# Fitting an antibody Fv to a DUF982 protein

The binder covers a mostly helical surface of the target, a DUF982 domain-containing protein, where charged and polar side chains mix with leucines beside a short loop.

Target sequence: MENGPDKGFQQPVVISLDQGGEPIAVRNTRQATDLLLTQWPARRGPRHRDAVDACLKVLDGHRSTVDARNAFIEAAEEAGILVGESAH

Starting Fv: VH: EVQLVESGGGVVQPGRSLRLSCAASGFNLDLSMMHWVRQAPGKGLEWVAVIKLFSLGTYYADSVKGRFTISRDNSKSTLYLQMNNLRAEDTAVYYCARQSFVLKGGYYTLISGFPYWGQGTLVTVSS VL: QSVLTQPPSVSAAPGQKVTISCSGSSSNFGDKKVSWYQQLPGTAPKLLIYDNDDRPSGIPDRFSGSKSGTSATLGITGLQTGDEADYYCGTGLDNSQRWVFGGGTKLTVL

All structures and binding outcomes here come from prediction, and none is measured. Binder residues are marked VH or VL and numbered sequentially along each chain, without an antibody numbering scheme. Each mutant is made from, and compared with, the best design so far, called the template. The first template has no reliable placement on the target.

## The CDR-H2 and CDR-H3 loops

What is the impact of VH Leu56→Gln and VH Tyr108→Phe on binding strength?

Prediction: Binding strength decreases. CDR-H2 gains a polar amide and CDR-H3 loses a hydroxyl, but neither design docks convincingly, so contacts cannot explain the result.

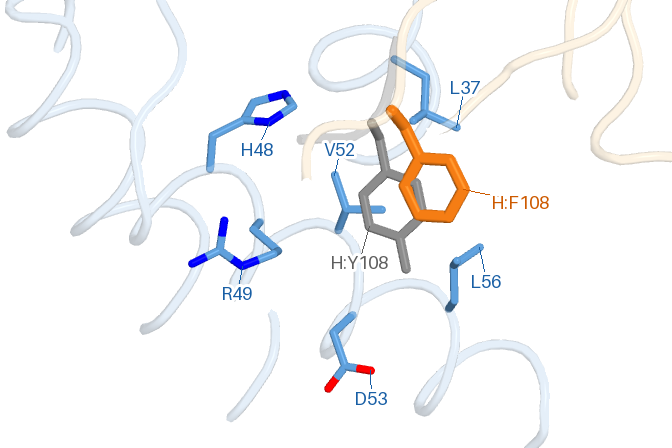
VH Tyr108→Phe, with the old side chain gray, the new one orange and target residues, including Arg49 and Asp53, blue. In every panel, a dashed line is a polar contact in that particular model; the text follows the consensus of the predictions, so the two can differ.

How do VH Phe54→Arg and VH Tyr107→Asn affect complex formation?

Prediction: Complex formation is disfavoured. Two aromatic rings give way to polar groups, which may remove useful packing surface, though there is still no dependable structure to check.

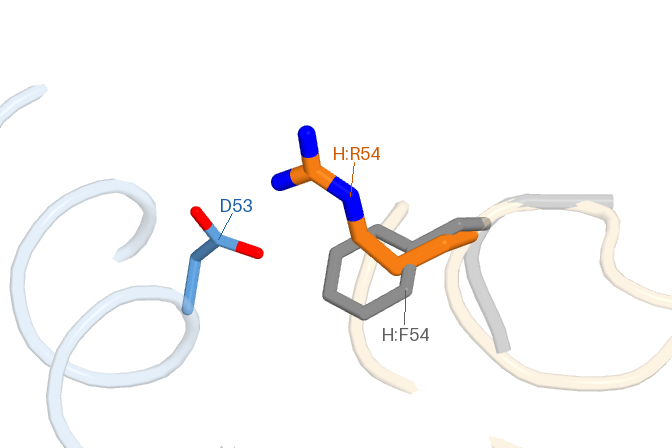
VH Phe54→Arg near target Asp53, with the old binder laid onto the new pose.

What do VH Leu56→Phe and VH Gly106→Tyr mean for target engagement?

Prediction: Probably much stronger engagement. The Fv now settles into a defined position. VH Phe56 lies against target Arg30, Gln31 and Asp34, while VH Tyr106 meets target Pro46. Flat rings pack well against proline and the carbon portions of polar side chains, so each loop may gain a foothold. Both changes enter the template.

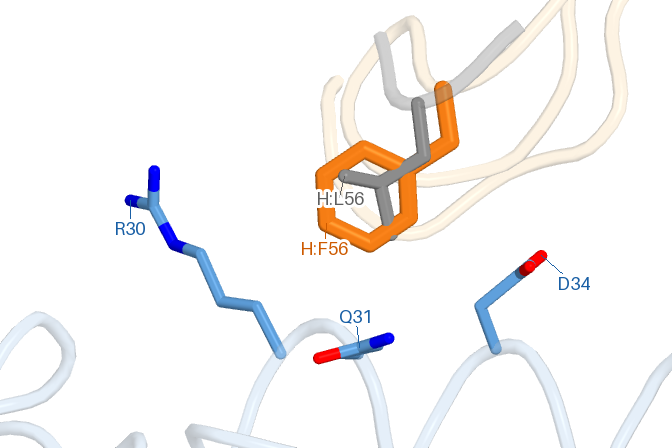
VH Leu56→Phe with target Arg30, Gln31 and Asp34.

Would VH Asp30→Glu and VH Phe56→Asn hurt how the binder sticks?

Prediction: Yes, they are expected to hurt. In CDR-H1, the longer VH Glu30 turns a glancing contact with target Arg30 into a salt bridge. VH Asn56 hydrogen-bonds to target Asp34 but no longer covers Arg30 and Gln31, and VH Met33 leaves target Thr38. The new polar bonds apparently do not repay the lost packing.

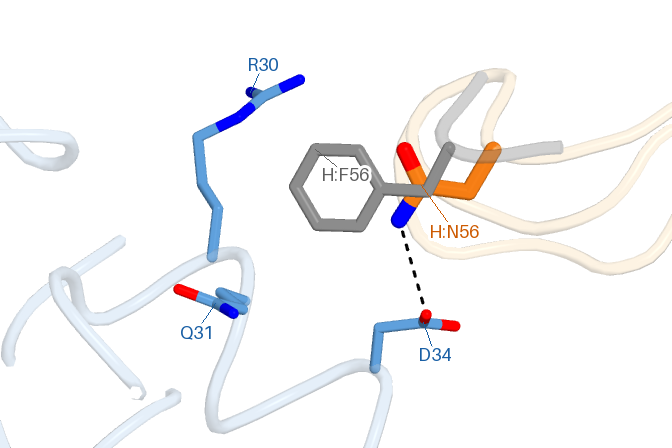
VH Phe56→Asn with target Arg30, Gln31 and Asp34.

## CDR-H3 around target Arg49

Would you keep or drop the mutant with VH Gly105→Val and VL Leu93→Asp?

Prediction: Keep it; modelled binding improves. VH Gly105 only grazes target Arg49, whereas the valine forms a backbone hydrogen bond with it, perhaps because the loop is less flexible. VH Leu53 also gains packing against target Thr38. VL position 93 makes no lasting contact in either form. Both changes carry forward.

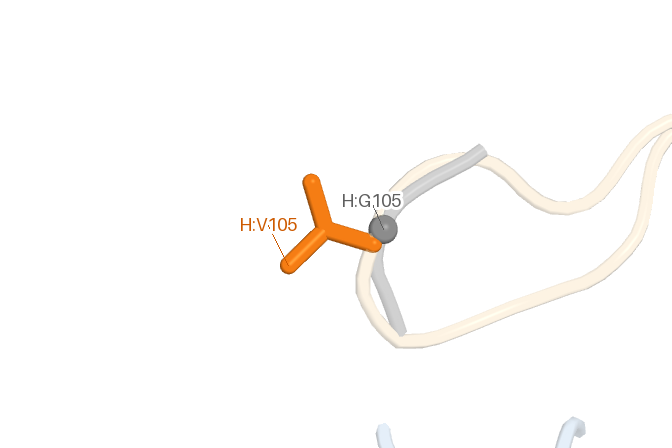
VH Gly105→Val, with no target residue close enough to be drawn.

How does binding strength respond to VH Tyr107→Gln and VH Tyr108→Glu?

Prediction: It decreases sharply, and the Fv loses its defined position. In the template, VH Tyr107 rests on target Arg44, Gly45 and His48. VH Tyr108 sits among target Leu37, Arg49, Val52 and Asp53, with backbone hydrogen bonds to Arg44 and His48 and another hydrogen bond to Asp53. Removing both rings plausibly dismantles this anchor, and glutamate may also repel target Asp53.

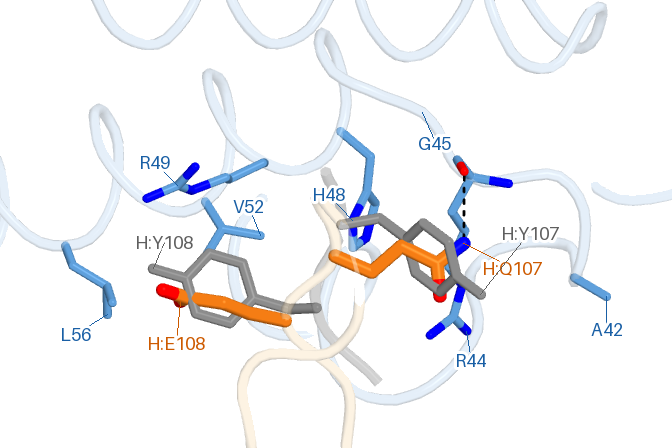
VH Tyr107→Gln and Tyr108→Glu with target residues including Arg44, His48, Arg49 and Val52.

## The target helix bearing Asp34 and Leu37

What happens to complex formation with VH Phe56→Thr and VH Leu103→Gln?

Prediction: It is strongly disfavoured. VH Thr56 keeps contact with target Asp34 but loses Arg30 and Gln31, while VH Gln103 lies against target Arg49 as leucine does. A new salt bridge from VH Asp30 to target Arg30 does not compensate. The missing ring is a likely cause, though the more polar glutamine may contribute.

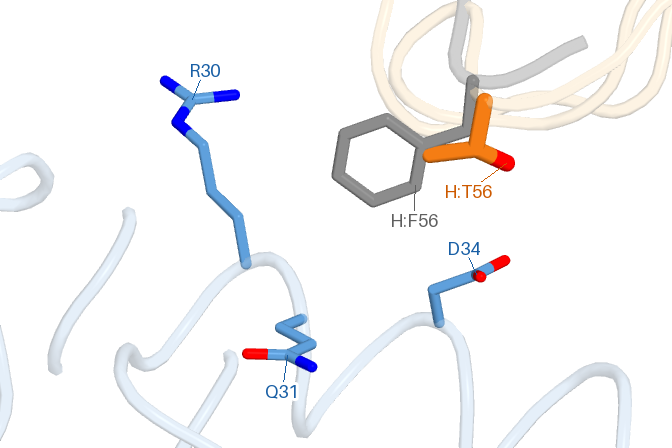
VH Phe56→Thr with target Arg30, Gln31 and Asp34.

What is the consequence of VH Lys52→Arg and VH Val105→Asp for engagement?

Prediction: Probably no real change. Where lysine only skims the surface, VH Arg52 forms a salt bridge with target Asp34 and a hydrogen bond to Thr38. VH Asp30 also pairs with target Arg30. However, VH Asp105 loses the backbone bond to target Arg49. Gains and losses may cancel, and the template stays.

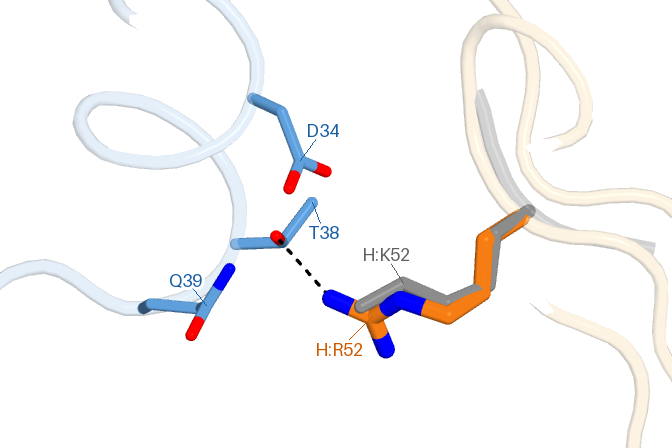
VH Lys52→Arg with target Asp34, Thr38 and Gln39.

Would VH Phe101→Trp and VH Leu103→Val hurt the binder's hold?

Prediction: Yes, the hold should weaken. VH Trp101 retains packing against target Leu37 and adds a hydrogen bond to its backbone. VH Val103 still meets target Arg49, and VH Asp30 gains a salt bridge to target Arg30. These contacts do not explain the decline.

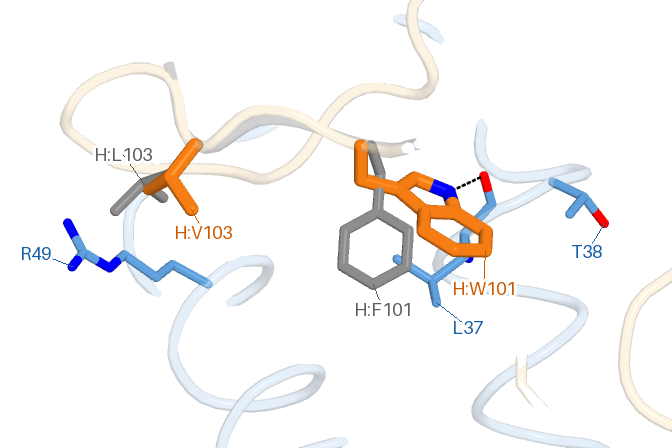
VH Phe101→Trp and Leu103→Val with target Leu37, Thr38 and Arg49.

## The CDR-H3 tyrosines and their flanks

Would you keep or drop the mutant with VH Phe56→Leu and VH Tyr108→Phe?

Prediction: Drop it; computed binding suffers badly, and no reliable placement remains. VH Phe108 lacks the hydroxyl with which tyrosine can bond to target Asp53, and VH Leu56 has no ring to lay across target Arg30, Gln31 and Asp34. Either loss could matter.

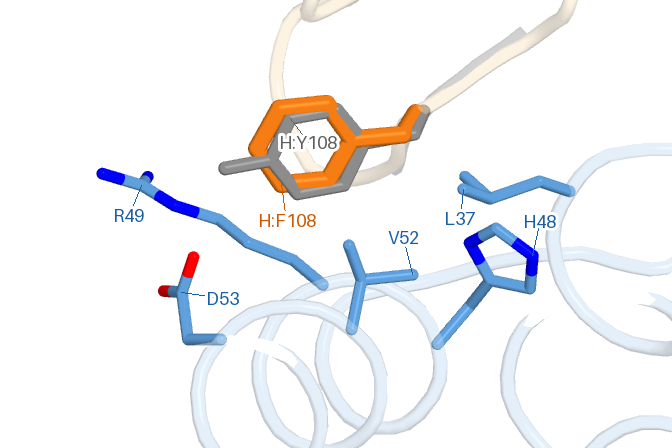
VH Tyr108→Phe with target Leu37, His48, Arg49, Val52 and Asp53.

What impact do VH Leu103→Tyr and VH Leu110→Ala have on binding strength?

Prediction: Binding strength falls steeply, and docking becomes uncertain. In the template, VH Leu103 leans on target Arg49 and VH Leu110 just brushes target Leu37. Tyrosine may crowd the first site, or alanine may leave the loop poorly supported, but no dependable structure settles this.

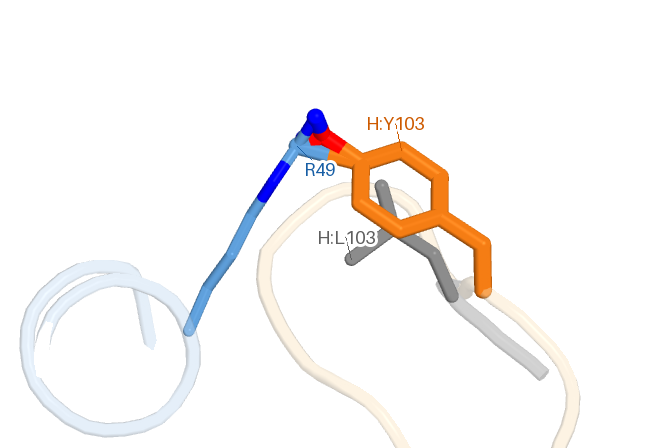
VH Leu103→Tyr with target Arg49.

How does complex formation fare with VH Tyr106→Ala and VH Tyr107→Met?

Prediction: It is heavily disfavoured. VH Ala106 gives up target Gly45 and Pro46 and merely grazes Arg49. VH Met107 keeps target Arg44 and Gly45 but loses His48. Although VH Asp30 gains its salt bridge, two backbone bonds disappear: VH Val105 to target Arg49 and VH Tyr108 to target His48. The rings therefore seem to help position their neighbours.

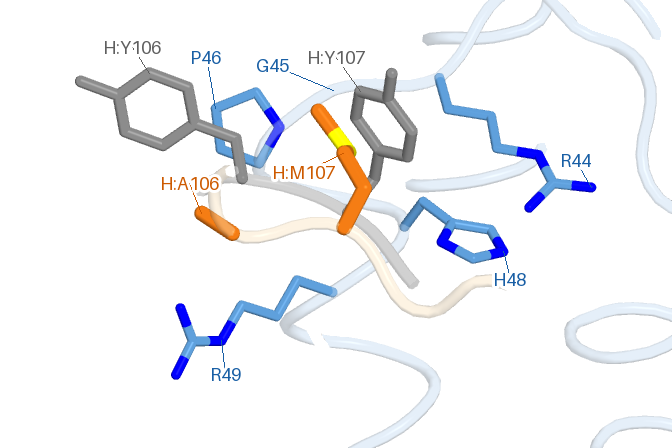
VH Tyr106→Ala and Tyr107→Met with target Arg44, Gly45, Pro46, His48 and Arg49.

## In and around the CDR-H2 patch

What follows for engagement from VH Thr58→Lys and VH Val102→Glu?

Prediction: Probably stronger engagement. Neither position touches the target steadily, before or after. Elsewhere, VH Leu53 shifts its packing from target Thr38 to Thr33 and Asp34. The benefit may be indirect, through how the loops sit, and cannot be assigned to either change. Both join the template.

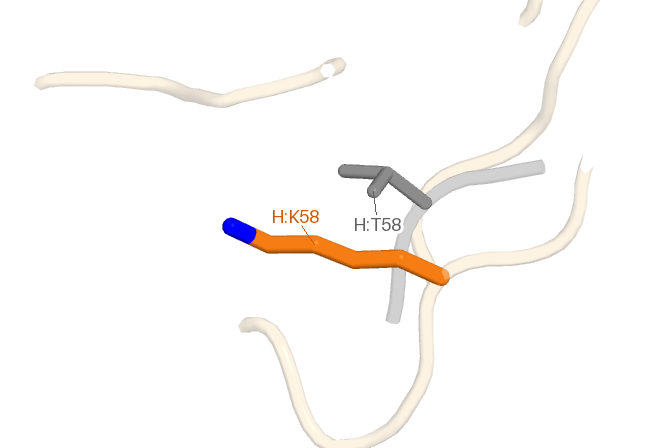
VH Thr58→Lys, with no target residue close enough to be drawn.

Would VH Phe56→Leu and VH Leu110→Ile hurt binding?

Prediction: Yes, they are likely to. VH Leu56 retains target Asp34 but not Arg30 or Gln31, and VH Ile110 trades packing against target Thr38 for a faint touch on Leu37. The salt bridge that VH Lys52 makes to target Asp34 in this template is lost, as is contact between VH Tyr107 and target Gly45. Staying hydrophobic seems insufficient when the shape differs.

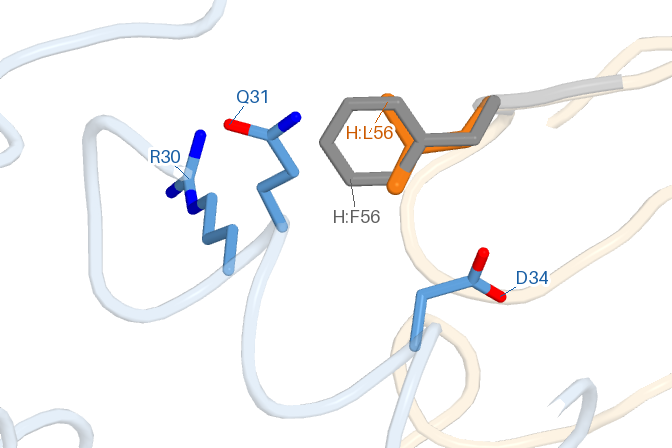
VH Phe56→Leu with target Arg30, Gln31 and Asp34.

## The target's Arg44–Gly45 loop and neighbouring helices

Would you keep or drop the mutant with VH Tyr107→Asp and VL Ser96→Gly?

Prediction: Drop it; expected binding is far weaker, with no trustworthy docking. VL Ser96 has no persistent contact, so suspicion falls on the loss of VH Tyr107 from target Arg44, Gly45 and His48. A negative charge near arginine looks attractive, but a short aspartate probably cannot replace the ring's broad surface.

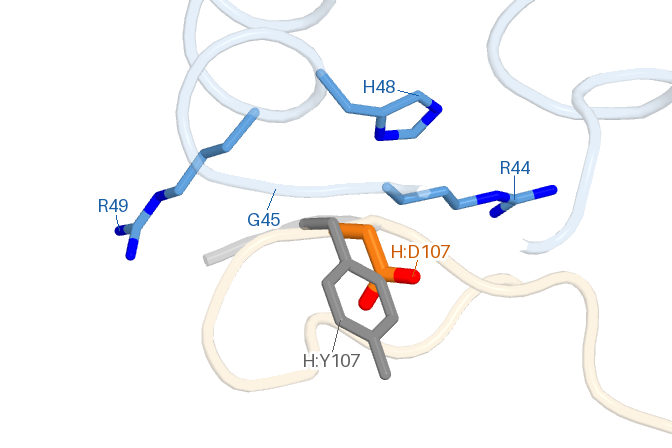
VH Tyr107→Asp with target Arg44, Gly45, His48 and Arg49.

What do VH Lys52→Leu and VH Thr109→Trp do to binding strength?

Prediction: Binding strength decreases. VH Leu52 forfeits the salt bridge to target Asp34 and the hydrogen bond to Thr38. VH Trp109 covers target Ala42 and Arg44, where threonine hardly reaches Arg44. VH Tyr106 adds a backbone bond to target Arg49, and VH Leu53 moves from target Thr33 to Thr38. The lysine's polar bonds may outweigh these gains.

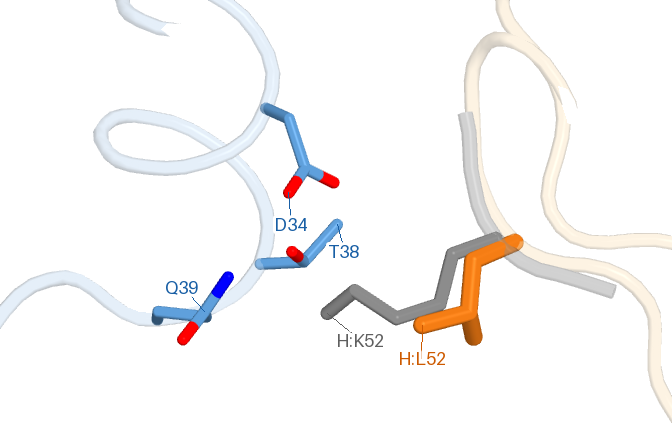
VH Lys52→Leu with target Asp34, Thr38 and Gln39.

What is the outcome of VH Tyr106→Gly and VL Lys33→Tyr for complex formation?

Prediction: It is strongly disfavoured. VH Gly106 only skims target Gly45, Pro46 and Arg49, whereas tyrosine packs against the first two. VH Val105 loses its backbone bond to target Arg49, and VH Leu53 leaves target Thr33. VL position 33 has no steady contact either way, so the missing VH ring is the likelier cause.

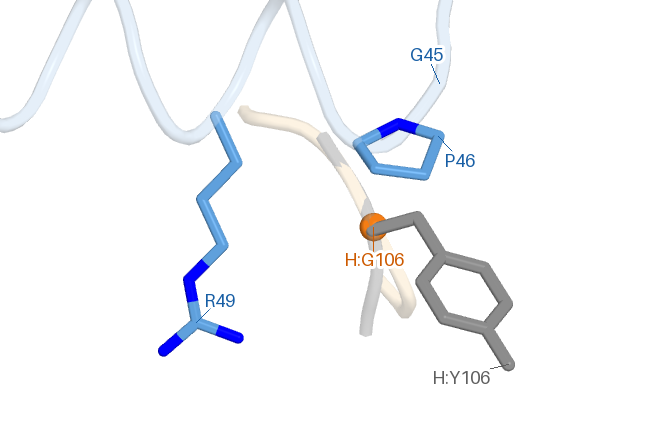
VH Tyr106→Gly with target Gly45, Pro46 and Arg49.

How does engagement respond to VH Phe56→Leu and VH Tyr106→Gly?

Prediction: Probably much weaker engagement. With both starting residues restored, VH Leu56 keeps only target Asp34, and VH Gly106 scarcely meets target Gly45 and Pro46. The bond from VH Val105 to target Arg49 again disappears. The other accumulated changes evidently cannot stand in for this pair of rings.

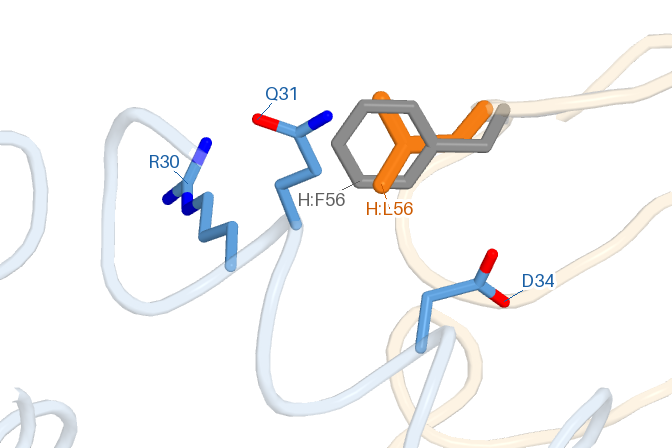
VH Phe56→Leu with target Arg30, Gln31 and Asp34.

## The whole interface

The best design overall carries VH Leu56→Phe, Thr58→Lys, Val102→Glu, Gly105→Val and Gly106→Tyr, plus VL Leu93→Asp. It is predicted to bind far better than the start, with moderate confidence in the modelled interface.

Final Fv: VH: EVQLVESGGGVVQPGRSLRLSCAASGFNLDLSMMHWVRQAPGKGLEWVAVIKLFSFGKYYADSVKGRFTISRDNSKSTLYLQMNNLRAEDTAVYYCARQSFELKVYYYTLISGFPYWGQGTLVTVSS VL: QSVLTQPPSVSAAPGQKVTISCSGSSSNFGDKKVSWYQQLPGTAPKLLIYDNDDRPSGIPDRFSGSKSGTSATLGITGLQTGDEADYYCGTGDDNSQRWVFGGGTKLTVL

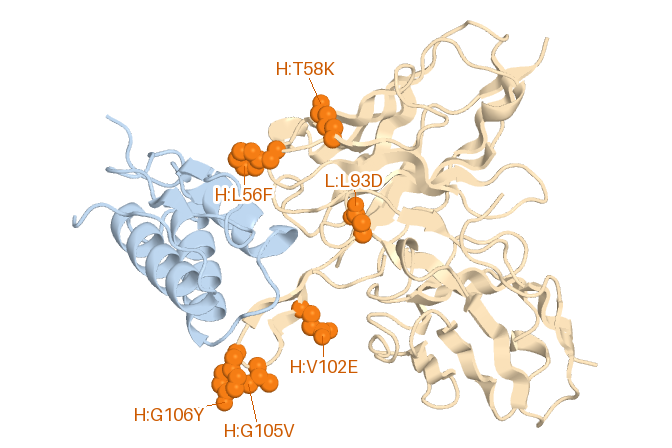
The final complex, with the target pale blue, the binder pale orange and side chains that differ from the start as orange spheres.

Because the changes come in pairs, preferences at single positions are inferences. In CDR-H2, the predictions favour an aromatic ring at VH 56 across target Arg30, Gln31 and Asp34, and a positive side chain at VH 52 for target Asp34 and Thr38. In CDR-H3, they favour tyrosines at VH 106, 107 and 108, covering the target from Arg44 to Asp53, with VH Val105 making a backbone bond to target Arg49. Hydrophobic VH Leu31, Met33, Leu53, Phe54, Phe101, Leu103 and Leu110 supply the surrounding packing, while VL contributes only Asn95 against target Gln39.

The predictions argue against shrinking the rings at VH 56 and 106–108, trading them for small polar or acidic groups, or removing the hydroxyl of VH Tyr108. They favour preserving broad packing first, since an extra salt bridge or hydrogen bond repeatedly fails to make up for its loss.